Interviewer: The target is a DUF1934 domain-containing protein from Eubacteriales, possibly just one domain of it.

Its sequence is: MEPNVLLTIEGQQWNNDEKPQAIRLMTEGRLYRKDPAWYVVYDESEATGMEGTKTTMKVGDDGTVSLIRTGSHGLRMSFSAGSRHITRMETPYGDLDVEIYTSVVQTQISDTGGYIHLGYSIDFNNRERMNTRLDVEIKKRN

The starting minibinder is: MKVEYDYKKGKKERRKNLKILLEILEDISEKNGLTKEQRRKGVKDMVGINGIFDIGNYIALKKAVEEEPELVEEFINSR

Predicted complex (target, then binder):
């Protein structure tokens, strides 16, 4: 697919009240509509440790966001405000229990771009919770 | 893809995040009887796995492993 947007993706993670600086990623991507959702697609790279992976953010009209990865790395995470998702991830070293709590889902997308704002926390094997913000700005290319 | 991150800030938080990752790996290692070589590879792979769920954490943890080699080796050799 030929890219039609520029994406600015900011990530922040912390496990107490203090936040580190945001990590900012800038990449080309594709924005398209397929009722009842918008789709934002981009390729991961060596910089994110996921070269060969394609990432899709599906933004449903119902207010849910799905993060879908395919290729060299696979993942499907769904975000809905106030929701809890529990899953088990198989690794070569054993199973990893993953629990995700979603606190913030704010989106606004049109054919000219928009944003996706996610707030969530992640527990691995019931260890200390990692708080995460993921903020995506979508700008149509001229 | 372009990445912006000020490595001069946040070293304490990166070390703390690395300790949490190593605690998770210790749980896995105890339950599954990992060898020393499996523990070494596991640290590298778990940094990548964290990136799947939290892209910023990959970059921070990758740096933390470089900053704290003794902490990593303590885990690898703990058995």

Where does it sit?

Designer: Across the target's strands and neighbouring loops. A short binder strand pairs with target R24 and M26, while three helices cover a largely hydrophobic surface including target I23, L75 and F124. All structures and binding effects here come from computation, not measurement.

Interviewer: The opening round swaps three binder residues: M1H, N32H and M46K. What happens?

Designer: Binder M1 rests against target T27, Y42, S45 and T48, binder N32 hydrogen-bonds to target Y93's backbone, and binder M46 touches target L96. The predicted effect is strongly negative, so the start remains the running best. The variant has no reliable placement. Putting lysine's charge beside a leucine may be costly, but any of the swaps could be responsible.

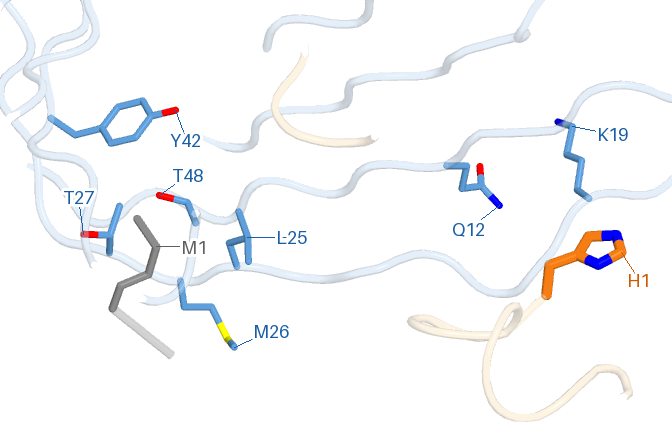
M1H overlaid on the earlier pose near target T27, Y42 and T48, with the old side chain gray, the new orange and target residues blue. Dashes in these pictures mark polar contacts in a single prediction; the text follows the consensus of the predictions, so the two can differ.

Interviewer: What about D27S?

Designer: Binder D27 forms a salt bridge with target R127. The predicted effect is neutral, and aspartate stays. Serine hydrogen-bonds to the same arginine, which suggests a charge is optional here.

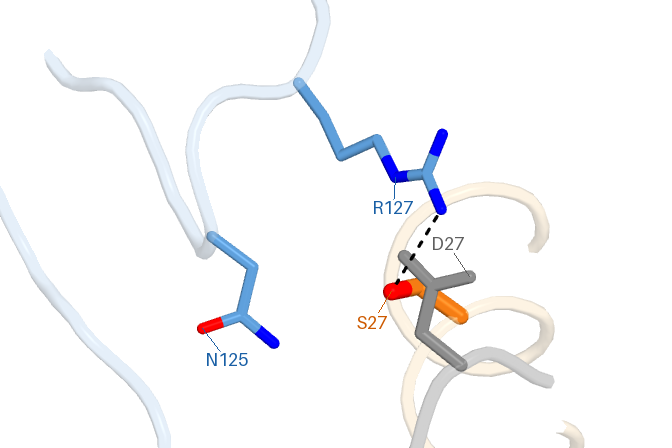
D27S beside target N125 and R127.

Interviewer: And K2R with D6N?

Designer: Binder K2 pairs backbone to backbone with target M26, and binder D6's backbone bonds to target Q21. The prediction is essentially unchanged, so neither is kept. Arginine preserves the pairing, while asparagine pairs with target A22. Bonds made by the backbone probably tolerate different side chains.

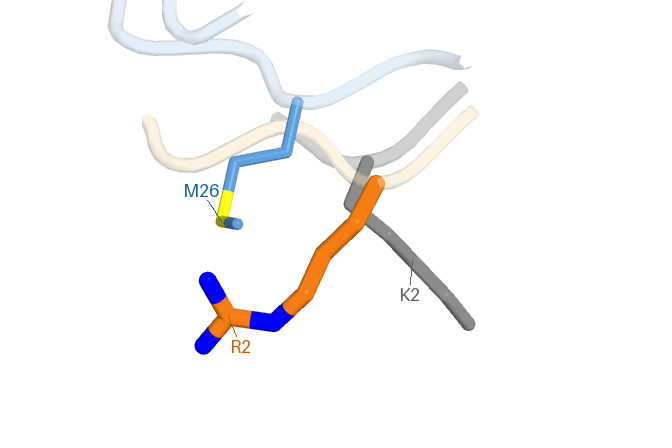
K2R beside target M26.

Interviewer: How do Y5W, I28V and K62G fare?

Designer: Binder Y5 touches target Q21 and I23, binder I28 meets target Y93, and binder K62 forms a salt bridge with target E46. Together they are neutral in prediction and are set aside. Tryptophan still touches target I23 and valine target Y93, while glycine makes no lasting contact. That salt bridge appears dispensable.

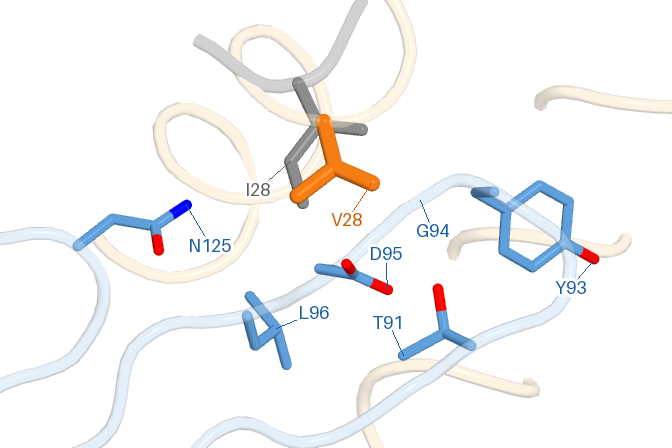
I28V near target Y93, G94 and L96.

Interviewer: The next round combines E13Q, E23S and I28M.

Designer: Binder E13 only grazes target N15, N16 and E18, binder E23 leans on target R127, and binder I28 on target Y93. The predicted effect is positive, making this the running best. Glutamine settles against target W14 and N15, serine hydrogen-bonds to target R127, and methionine spans target Y93, G94 and L96. Removing a negative charge near target E18 may help, as may methionine's reach, but the credit cannot be divided.

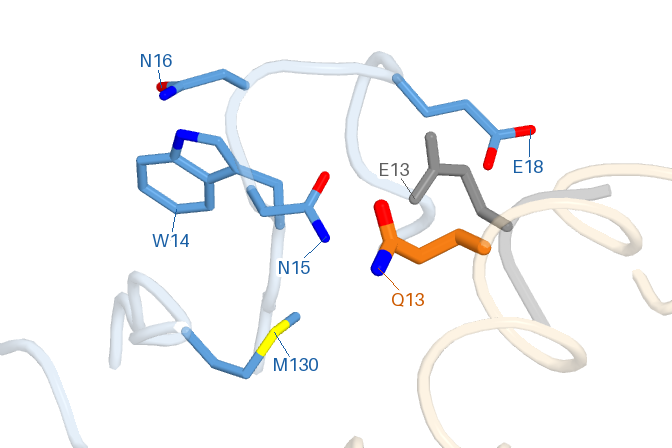
E13Q near target W14, N15 and E18.

Interviewer: On that background, what do N57L and I59L do?

Designer: Binder N57 hydrogen-bonds to target Q13, and binder I59 touches target I23. The pair has a positive predicted effect, and both carry forward. Binder L57 now lies against target F124 and M130, while binder L59 still meets target I23. Covering those hydrophobic side chains with leucine plausibly outweighs the lost hydrogen bond, though neither swap appears alone.

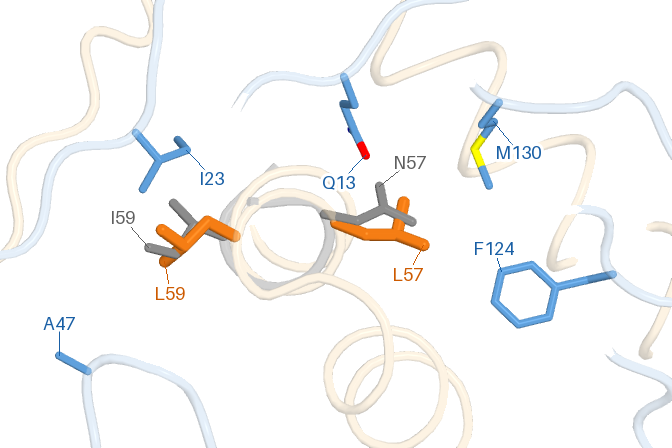
N57L and I59L with target Q13, I23, F124 and M130.

Interviewer: And N50M by itself?

Designer: Binder N50 sits against target F124. Here the predicted effect is positive, so methionine joins the running best. It touches the same ring, probably suiting it better than a polar amide, which is costly to take out of water. Elsewhere, binder R14 and N17 gain hydrogen bonds to target Q21 and Q13, respectively.

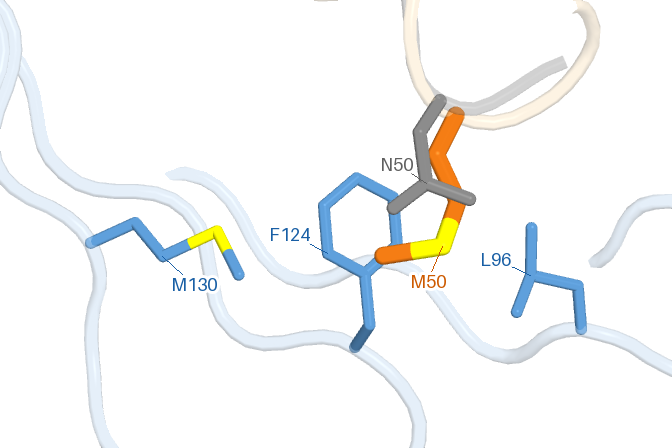
N50M among target L96, F124 and M130.

Interviewer: What follows from S23N, N32D and L59K?

Designer: Binder S23 bonds to target R127, binder N32 to target Y93's backbone, and binder L59 touches target I23. Their predicted effect is negative, and all are dropped. Position 23 keeps only its backbone bond, aspartate loses the bond to target Y93, and lysine lies against target I23. Aspartate cannot donate a hydrogen bond as asparagine does, and lysine brings charge to a nonpolar contact; either could matter.

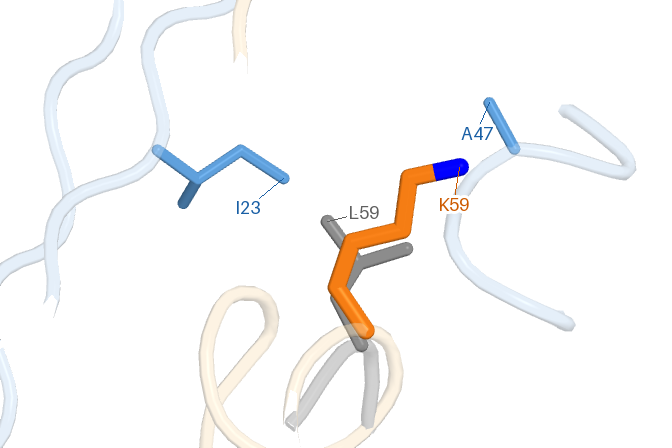
L59K beside target I23 and A47.

Interviewer: What does F53Y do?

Designer: Binder F53 nestles among target L75, M77, M89, V98 and F124, its backbone bonding to target Y120. The swap comes out neutral in prediction, and phenylalanine stays. Tyrosine reproduces those contacts, so the pocket seems to accept a hydroxyl without rewarding it.

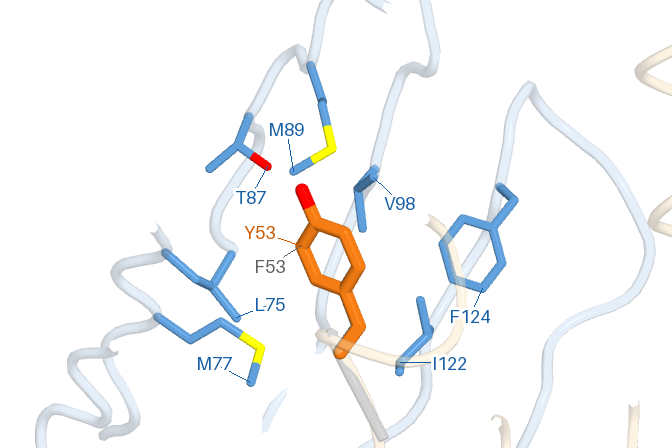
F53Y among target L75, M77, M89, V98 and F124.

Interviewer: How about K9T and K16R?

Designer: Binder K9 merely brushes target Q21, while binder K16 forms a salt bridge with target E18. There is no appreciable predicted effect, so both lysines remain. Threonine is just as peripheral. Arginine keeps the bridge, adds another to target E128 and touches target N15, but those extra contacts bring no evident benefit.

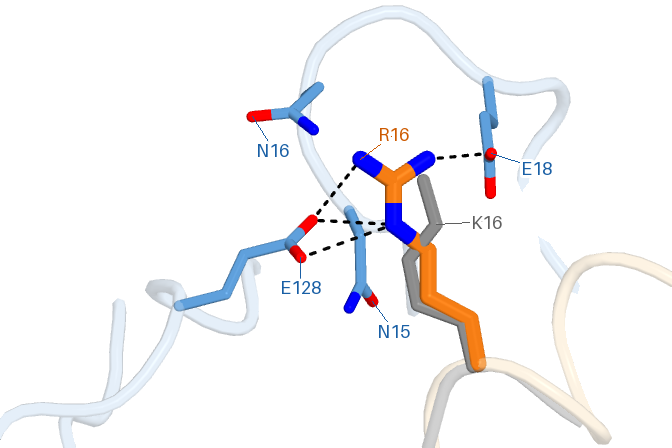
K16R near target N15, E18 and E128.

Interviewer: And I55L?

Designer: Binder I55 contacts target I23, T48 and M50. The predicted effect is again neutral, leaving isoleucine in place. Leucine trades target M50 for target L25, apparently an even exchange of hydrophobic neighbours.

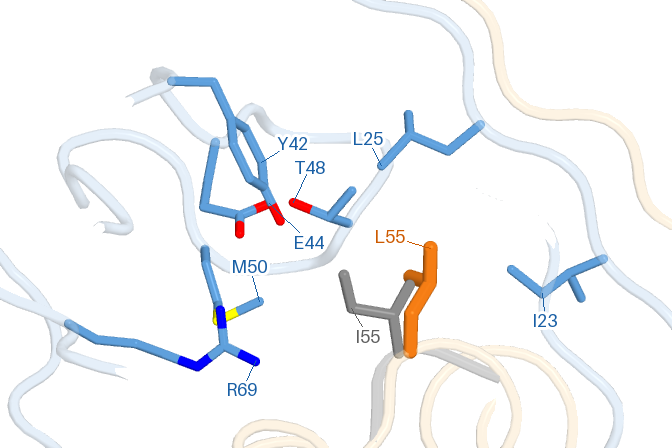
I55L among target I23, L25, T48 and M50.

Interviewer: This round brings G42R, L57Y and L59Y.

Designer: Binder G42 hardly reaches target Y93, binder L57 covers target F124 and M130, and binder L59 meets target I23. The combination has a negative predicted effect and is discarded. Arginine now lies against target Y93, while binder N32 and L34 lose their contacts with it. The tyrosines keep the leucines' partners and add target Q13 and A47. Arginine may disturb the hold on that target loop, or the rings may be too bulky.

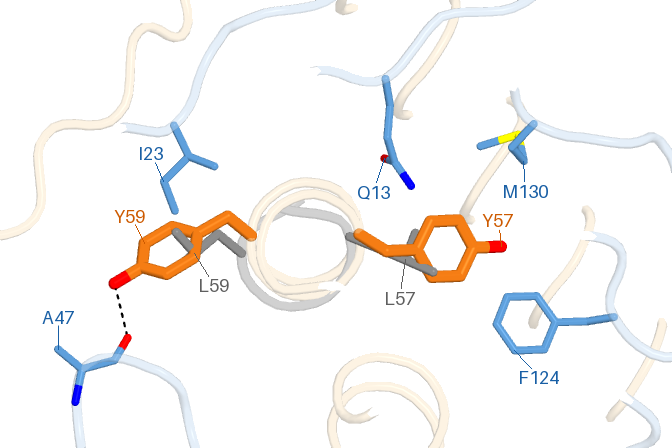
L57Y and L59Y with target Q13, I23, A47, F124 and M130.

Interviewer: What about L34Y, D45W and F53I?

Designer: Binder L34 and D45 both touch target Y93, the aspartate also hydrogen-bonding to it, and binder F53 occupies the hydrophobic pocket. The predicted effect is negative by a large margin, so the running best stands. Tyrosine bonds to target Y93's backbone, and tryptophan covers target T91, P92 and Y93 without aspartate's bond. Isoleucine stays in the pocket but loses the backbone bond to target Y120. Poorer pocket filling or crowding around target Y93 could explain it.

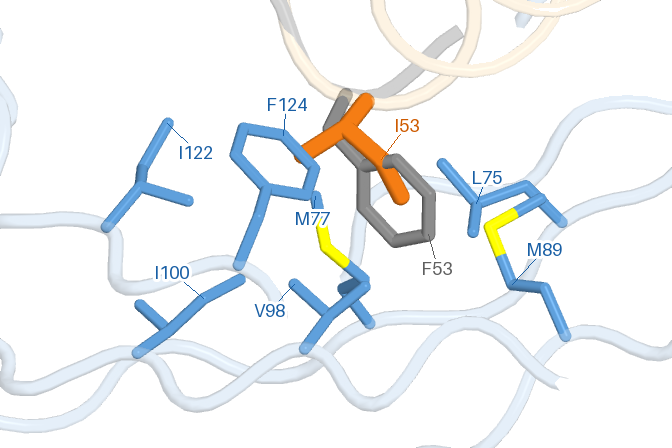
F53I among target L75, M77, V98, I122 and F124.

Interviewer: And R14H, M50Y and F53R?

Designer: Binder R14 bonds to target Q21, binder M50 touches target F124, and binder F53 fills its pocket. This set is negative in prediction, and none is retained. Histidine has no stable partner, while tyrosine touches target F124 and M130. Arginine keeps the backbone bond to target Y120 but loses target M89 and V98. Burying its charge is a plausible cost, though the other swaps may contribute.

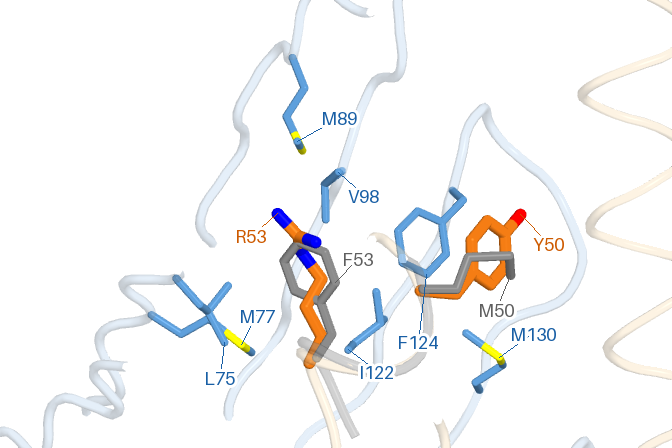
F53R and M50Y with target L75, M77, F124 and M130.

Interviewer: How do Q13E and I52A compare?

Designer: Binder Q13 touches target W14, N15 and Q21, hydrogen-bonding to that asparagine. Binder I52 touches target H73 and L75, and its backbone bonds to target R69. The predicted effect is neutral, so neither is adopted. Glutamate still meets target W14 and N15, and alanine keeps just the backbone bond. Since this reverses E13Q, that round's gain may owe more to the accompanying swaps, although I52A complicates the comparison.

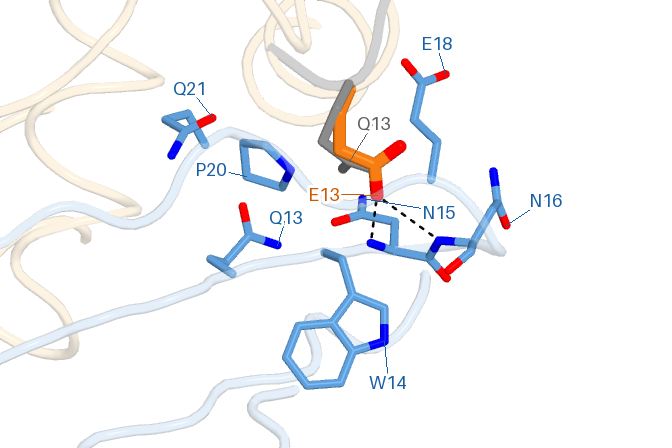
Binder Q13E near target W14, N15 and Q21.

Interviewer: What happens with D45E?

Designer: Binder D45 rests against target Y93 and hydrogen-bonds to it. Predicted binding stays about level, and aspartate remains. Glutamate makes the same interactions, suggesting there is room for a slightly longer acid.

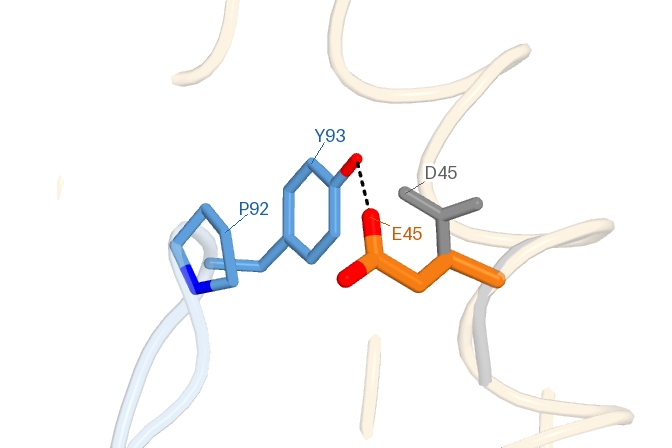
D45E beside target P92 and Y93.

Interviewer: Which design is best overall?

Designer: The one carrying E13Q, E23S, I28M, N50M, N57L and I59L. Relative to the start, the predicted effect is strongly positive, and the interface is modelled with confidence.

Its sequence is: MKVEYDYKKGKKQRRKNLKILLSILEDMSEKNGLTKEQRRKGVKDMVGIMGIFDIGLYLALKKAVEEEPELVEEFINSR

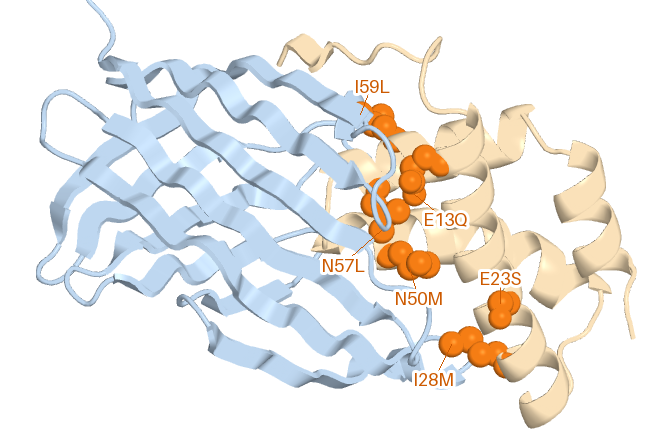
The whole final complex, with the target pale blue, the binder pale orange and side chains differing from the start as orange spheres.

Interviewer: What does this target want from a binder?

Designer: The predictions favor a hydrophobic centre around target F124: an aromatic ring at binder position 53, methionine at 50 and leucine at 57. Of the retained swaps, only N50M shows its benefit alone. Beside target I23, they favor aliphatic side chains at binder 55 and 59.

Around that centre, the favored design pairs its strand with target R24 and M26 and offers target R127 polar partners at binder 23 and 27. It surrounds target Y93 with nonpolar binder residues at 28 and 34, a hydrogen-bond donor at 32 and an acid at 45.

The predictions lean against positive charge at binder 46, 53 and 59, losing binder N32's hydrogen bond, and crowding target Y93, though each warning rests on combined swaps. Adding or removing salt bridges at the rim makes little predicted difference.